# Fitting a helical minibinder to a SigE family sigma factor

The target is a SigE family RNA polymerase sigma factor from Nocardioides, a member of the class of proteins that direct bacterial RNA polymerase to promoters.

Target sequence: MPDSPSTDEDFTAFVAARSPALYRSAWLLTTSAPAAEDLVQSALAKAYVHWRKVQAADDPAAYVHGIVLKTFLSERRRRSSGEIPVDATPDRPSTDRDPTERLALMAALRMLAPLDRAVVVLRYWEDRSVEATAHALRLSPAAVKNRAMRALARLRQTLTDPELHELASTEARHDTH

The starting binder has 64 residues in three helices: MSKKVEKLRKELFDEIIEFKRENGPEVAFEAFRLLLLLLSASNEEKIEKVRKEFEELKKRYERR

Computed backbone of the complex, before any changes:
């Protein structure tokens, strides 16, 4: 029967199907595995509380993804409101054998301001249009383009490819495809 | 040179996006990195390096 007490089973199946993608987006946004796990866990808790709304959405996965993004930006706004960070334990055990390129990518993303990083992740990781990115971040399309250009210029320096500067300049001139 | 470079970039960009979309999250990270490198490429030689890395990525994923 569709109204039996299987709501937890439906949610569990959703989590199993969606958590890896949510975690990868959260990891790129936070540049920290513990922070990404906390972010995803927080977003899934909200999704559980509002499970009927999530199921009723045209795209439940996109709905929960929006919760992740909103939670990330909300936390960053609070931090930038004037508090001095007191946690000075910088260490993370990044001892992976294969992921030198992954570590370089994460270091490069960490150098971006949170909103610029969100623009890059939405535009190029999640493959969203300029308009969809602008809507999700409450930015103008022009601001999205400008932030993306600036972010790519910075990523070029940390990904050890000086031609990123030329590409970013070319993209600013070539609005044409 | 600039028009040829833009055509090559666009072709590879579309291939990487499609690959990332079709193959799930385990390889998407590497595809994302390649996409960022492609956006930085200023000439045909750099784009060909990204294409070589992309072909290697596809081979690794197929072995799994």
């Amino acid at each position: 029967m569709p109204d039996s007490p299987s709501t937890d089973e439906d949610f569990t199946a959703f989590v199993a199907a969606r958590s890896p993608a949510l975690y990868r987006s959260a990891w790129l946004l936070t540049t920290s595995a513990p922070a990404a796990e906390d972010l995803v866990q927080s977003a899934l808790a909200k999704a559980y509380v509002h499970w009927r709304k999530v199921q009723a959405a045209d795209d439940p996965a996109a709905y929960v993804h929006g919760i992740v993004l909103k939670t990330f930006l909300s936390e960053r706004r609070r931090r930038s409101s004037g508090e001095i960070p007191v946690d000075a334990t910088p260490d993370r055990p990044s001892t992976d054998r294969d992921p030198t390129e992954r570590l370089a990518l994460m270091a490069a993303l960490r150098m971006l301001a949170p909103l610029d990083r969100a623009v890059v992740v939405l535009r190029y990781w999640e493959d969203r249009s300029v308009e969809a990115t602008a809507h999700a971040l409450r930015l103008s399309p022009a601001a999205v383009k400008n932030r993306a250009m600036r972010a790519l210029a910075r990523l070029r320096q940390t990904l050890t490819d000086p031609e990123l500067h030329e590409l970013a300049s070319t993209e600013a001139r070539h609005d044409t495809h | 040179m600039s028009k040829k470079v833009e055509k090559l970039r666009k072709e590879l960009f579309d291939e990487i996006i499609e690959f990332k979309r079709e193959n799930g999250p385990e390889v998407a990270f590497e595809a994302f990195r390649l996409l960022l490198l492609l956006l930085s490429a200023s000439n045909e030689e750099k784009i060909e390096k990204v294409r070589k890395e992309f072909e290697e990525l596809k081979k690794r994923y197929e072995r799994r």

The site is mostly helical. The target's L28, L105, M106, Y124, W125, L152, L155 and L159 offer nonpolar surface, while its R24, D96, E101, R102, D127 and R156 supply charge. All structures and binding outcomes here are model predictions, not measurements.

Each variant is compared with the template, the best design up to that point. Substitutions are always in the binder, and residues numbered above 64 always belong to the target.

## The W125 and R156 flanks

K20L with L38I is likely to be very detrimental to binding. In the template, K20 on helix 1 lies against W125 and hydrogen-bonds to its backbone, while L38 on helix 2 has no lasting contact. Leucine cannot make that side-chain bond, which may matter, but the variant has no reliable docked structure to check.

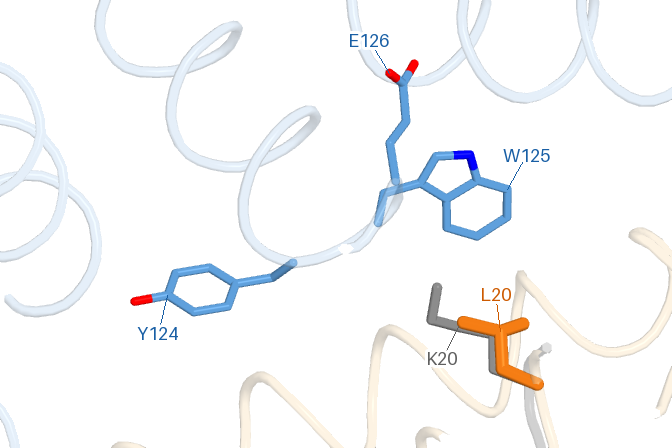
K20L overlaid on the template's pose near Y124, W125 and E126, with the old side chain gray, the new one orange and target residues blue. Dashes in these pictures mark polar contacts in a single prediction; the text counts only contacts that most of the models share.

K46Q is computed to bind much more tightly. On helix 3, K46 has no regular partner, whereas Q46 rests against R156, plausibly because a neutral amide approaches arginine more easily than another positive charge does. The pose also shifts, bringing the binder's F29 against the target's R24 and the binder's S40 against L152. This becomes the template.

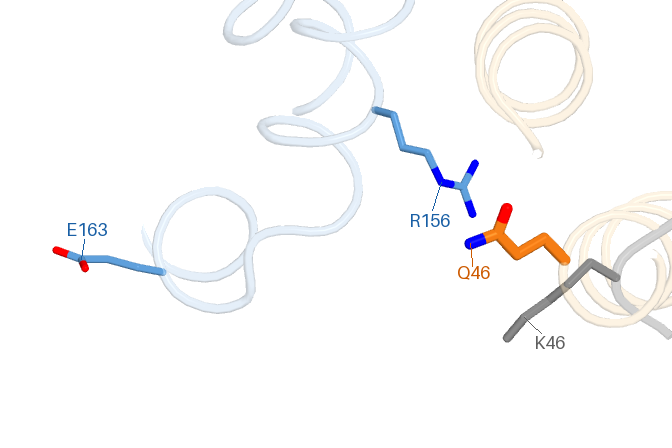
K46Q beside the target's R156 and E163.

## The face of helix 2

With R21K, R33H and L36M, predicted affinity falls sharply. Position 21, on helix 1, only grazes D127 either way. On helix 2, H33 keeps arginine's contact with L159 but loses the E101 salt bridge, as suits a shorter, mostly neutral side chain. M36 trades L155 for V120 and Y124, while the binder's F29 loses L105 and M106 and its L35 loses Y124. Both charge pairing and nonpolar fit appear to suffer.

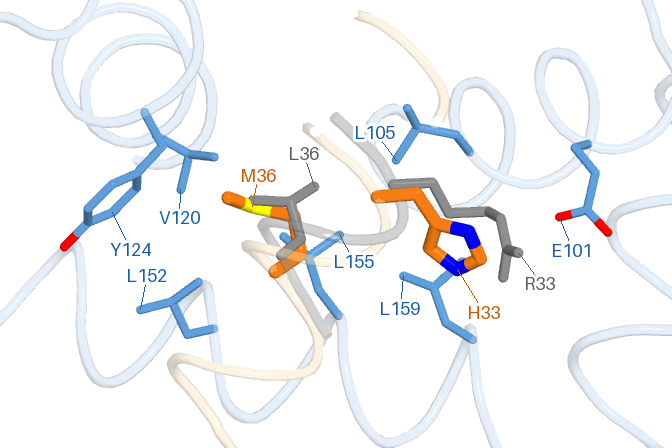
L36M and R33H among target residues including E101, V120, Y124, L155 and L159.

For the F29D, F32R and R33K variant, modelled binding strength shrinks drastically, and no dependable pose emerges. The template's F29 nestles among the target's R24, W27, L28, R102, L105, M106 and W125, with F32 alongside on its L28, L105, Y124 and W125. Putting charges into this largely greasy patch is probably more costly than R33K, which keeps a positive charge available for E101.

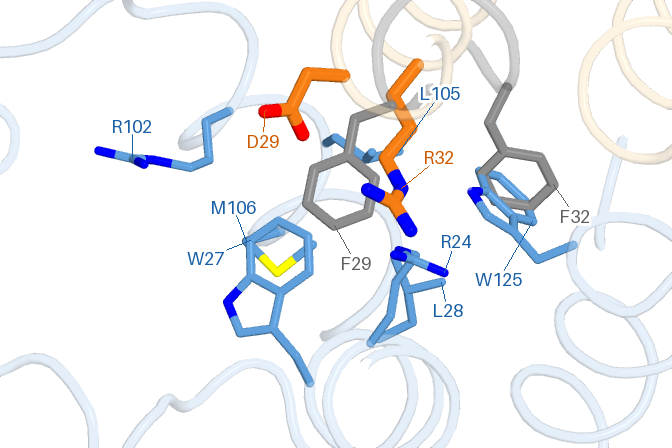
F32R and F29D with target residues including W27, L28, L105, M106 and W125.

## The outer helices and the acidic rim

R60K is likely neutral for binding. Near the end of helix 3, neither side chain holds on to the target, and the charge is unchanged. The template stays.

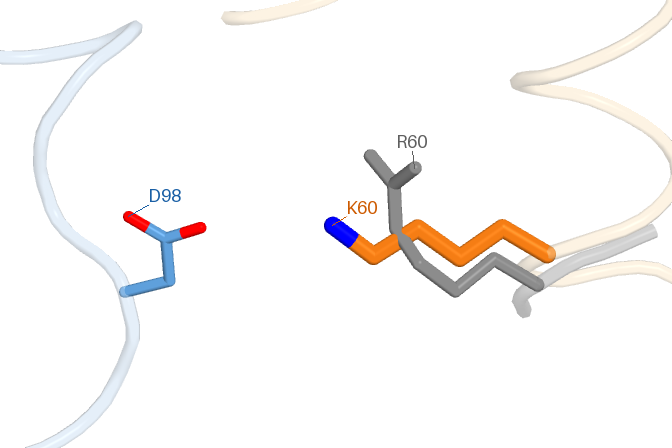
R60K with the target's D98.

K20L with Q46D is computed to bind far more weakly. It removes both the lysine that bonds to W125's backbone and the glutamine beside R156. Aspartate might seem a natural partner for arginine, but no trustworthy pose is found. Both K20L variants fare this way, which casts suspicion on it, although it is never tested alone.

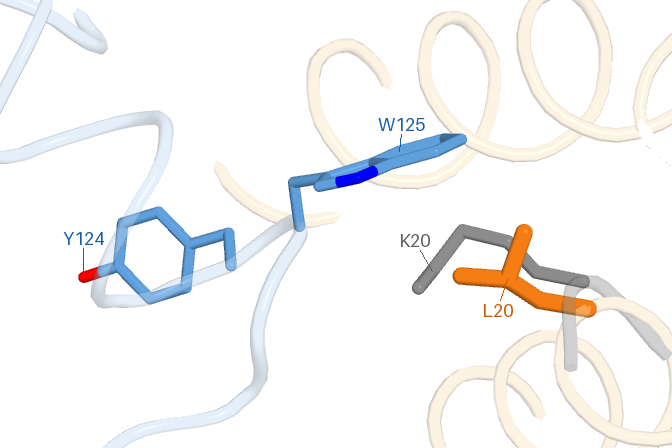
K20L overlaid on the template's pose beside Y124 and W125.

When F13K and R60K modify the binder, its predicted affinity rises. Because R60K alone is neutral, the gain probably comes from replacing the aromatic ring at 13, on helix 1, with a charged side chain. Neither position engages the target consistently before or after, so the contacts do not explain it. Both substitutions enter the template.

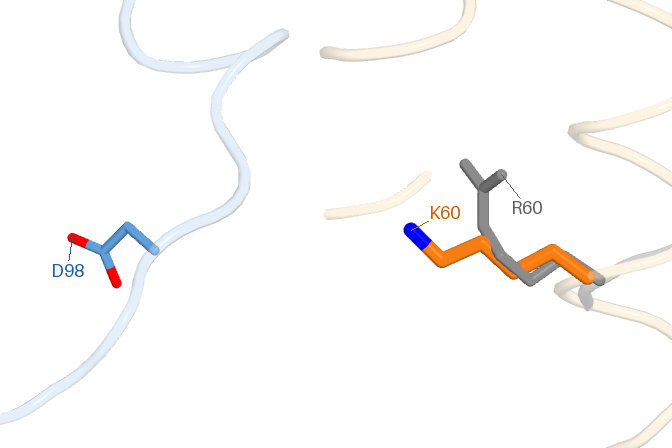
R60K, shown with the target's D98.

For the I17K, E30Q and R33K variant, expected binding strength grows. On helix 1, I17 only brushes D127, but K17 forms a salt bridge with it as the binder's R21 gives one up. On helix 2, Q30 settles against E101, where glutamate had offered a like charge. K33 pairs with E101 and retains L159, though not L105. The binder's E26 also meets D96, and its Q46 hydrogen-bonds to R156. Better charge matching is a reasonable explanation, with no single substitution isolated, and all three carry forward.

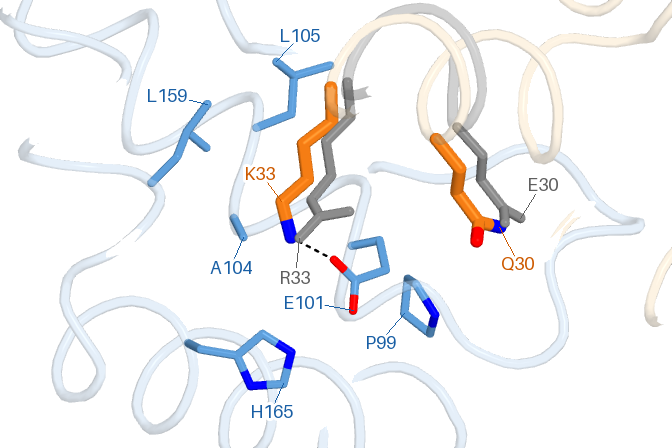
R33K and E30Q near target residues including E101, L105 and L159.

E15L is likely detrimental to binding. Neither residue at this helix 1 position stays in touch with the target. Elsewhere the binder's K13 reaches D127, its I16 meets W125 and its E22 bonds through a backbone contact to the target's R24, while its E26 leaves D96. These changes give no clear reason for the decline.

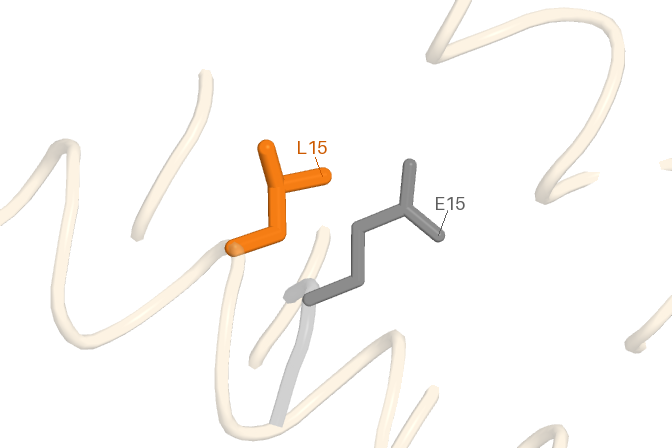
E15L, with the old binder overlaid on the new pose and no target residue close enough to draw.

## Around R24, D96 and Y124

G24W, P25Q and E26N together are computed to bind much more weakly. Tryptophan loses the loop glycine's faint contact with the target's R24, while Q25 still touches that arginine. N26 replaces a like-charge encounter with D96 by hydrogen bonds to D96 and R102, yet the binder's K17 loses its D127 bridge, with K13 pairing there instead. Glycine and proline may shape the turn into helix 2 in a way that new bonds cannot make up for.

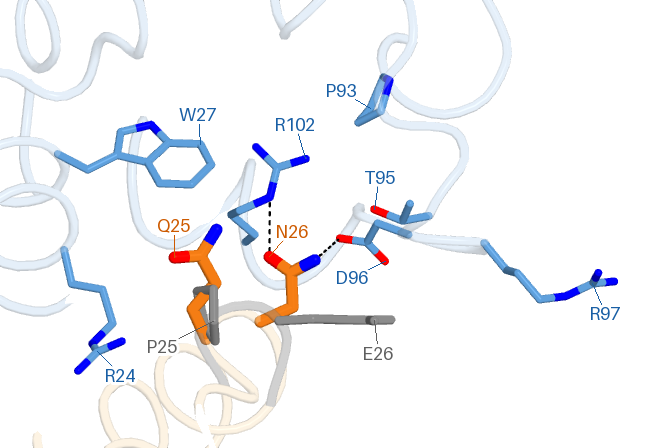
E26N and P25Q near target residues including R24, D96 and R102.

K17D and L35Q send predicted affinity steeply down. Aspartate on helix 1 forfeits the salt bridge to D127, which now carries the same charge. On helix 2, glutamine exchanges leucine's nonpolar contact with Y124 for a hydrogen bond to its backbone. The binder's K20 also loses its bond to W125, and a new bridge from its E26 to R102 evidently does not compensate.

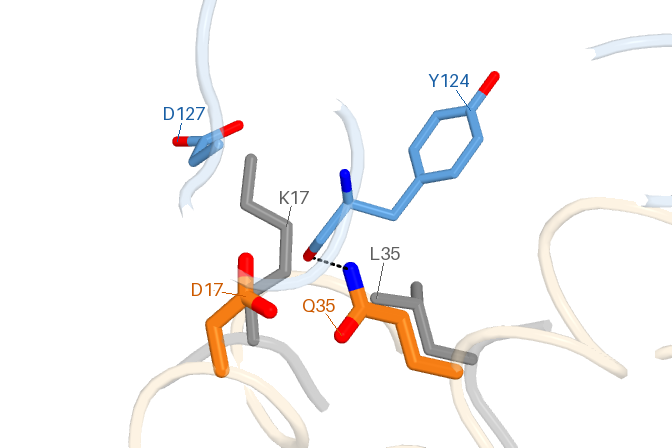
L35Q and K17D with the target's Y124 and D127.

## The margins of the interface

For the I16T and K49E variant, modelled binding strength shrinks. T16 on helix 1 touches W125, which isoleucine did not, while position 49 on helix 3 remains unengaged. The binder gains salt bridges from K13 to D127 and E26 to R102, and loses the bond from Q46 to R156. The contacts leave the cause unclear, though threonine's poorer fit to helices could contribute.

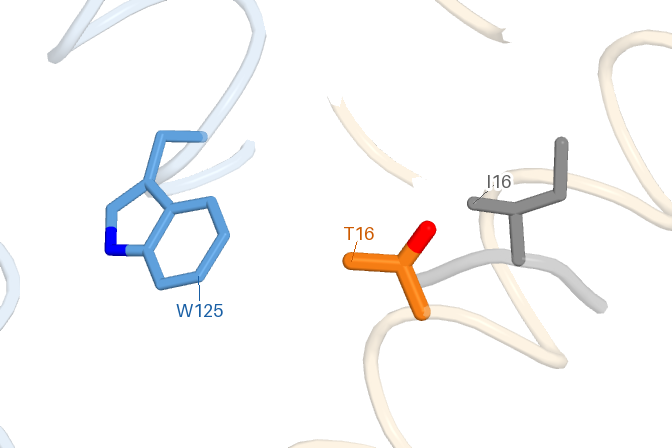
I16T beside W125, with the old binder overlaid on the new pose.

V50T with E53Q is likely neutral for binding. Both helix 3 positions lack a stable partner before and after. The binder's Q46 again loses its hydrogen bond to R156, so that bond alone seems to count for little. The template is unchanged.

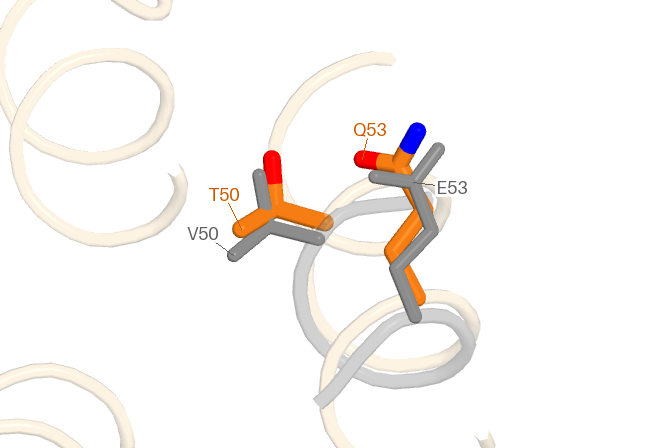
V50T and E53Q, with no target residue near enough to draw.

## Along helix 2 and its exit loop

F29E, L35F and L39I are computed to give far weaker binding. F35 still contacts Y124, and I39 still contacts Y124 and L152. E29 hydrogen-bonds to the target's W27, pairs with R102 and touches W125, but abandons the target's R24, L28, L105 and M106. The binder's Q30 also slips off E101. As with F29D, the missing ring is the likeliest culprit, though neither change is tested alone.

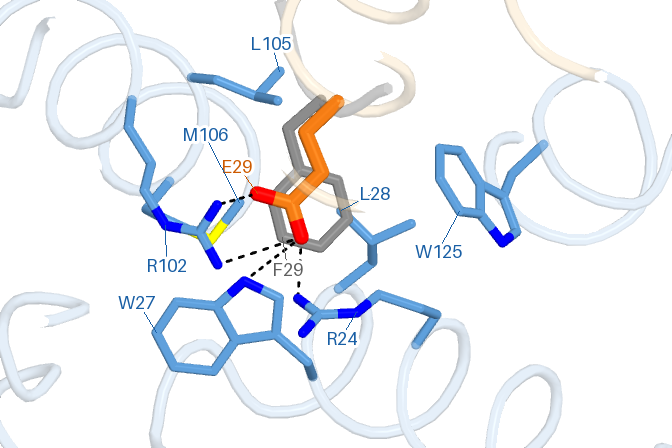
F29E among target residues including W27, L28, R102, L105 and W125.

With N43T, predicted affinity holds steady. This position, in the loop after helix 2, has no persistent target contact with either small polar residue. The bond from the binder's Q46 to R156 lapses again without apparent cost, and the template is retained.

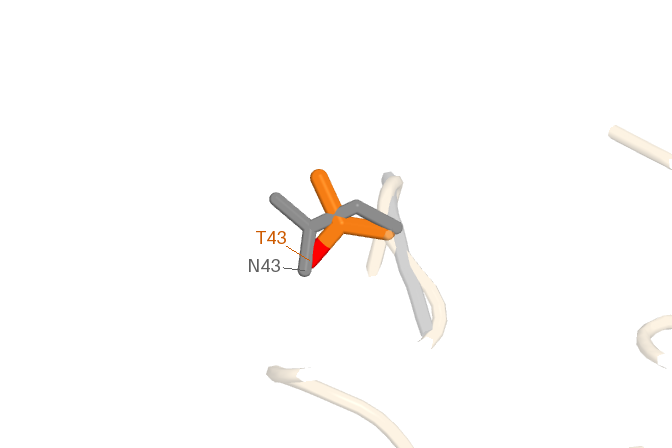
N43T, with no target residue within drawing range.

For the P25K and L37A variant, expected binding strength shrinks. At the start of helix 2, K25 still touches the target's R24 but brings a like charge to it. Further along, L37 lies against R156 and L159 and makes a backbone hydrogen bond to R156, whereas the small A37 merely skims L159. Lost nonpolar coverage and the loss of proline could both contribute.

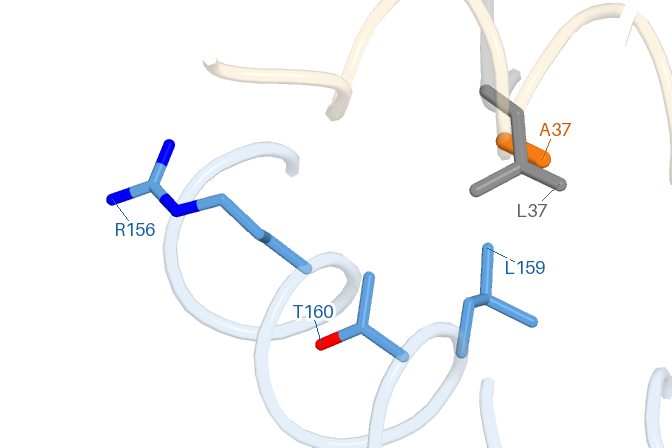
L37A beside the target's R156, L159 and T160.

## What this target wants

The best design carries F13K, I17K, E30Q, R33K, K46Q and R60K. It is predicted to bind far better than the start, with a confidently modelled interface.

Final sequence: MSKKVEKLRKELKDEIKEFKRENGPEVAFQAFKLLLLLLSASNEEQIEKVRKEFEELKKKYERR

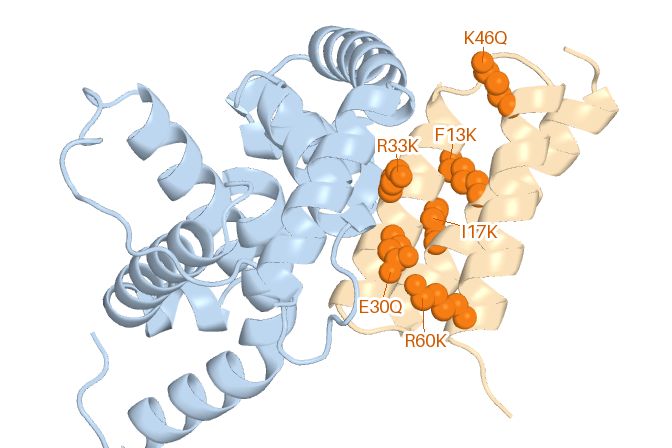
The final complex, with the target pale blue, the binder pale orange and side chains that differ from the start as orange spheres.

The predictions favor a nonpolar face on the binder's helix 2. That means aromatic rings at 29 and 32 against the target's L28, L105 and W125, and leucines at 35, 36, 37 and 39 along Y124, L152, L155 and L159.

Around that face, they favor lysine at 17 for D127, lysine at 20 for W125, and a positive residue at 33 with neutral glutamine at 30 for E101. Glutamine at 46 beside R156 gives the clearest single gain, and lysine appears preferable to phenylalanine at 13. Positions 43, 50, 53 and 60 tolerate the mild changes tried.

The predictions argue against charges at 29 or 32, an acid at 17, a small residue at 37, and replacing K20 or the G24–P25 turn, although these lessons come from combined substitutions. New hydrogen bonds and salt bridges do not rescue the variants here that give up nonpolar contact.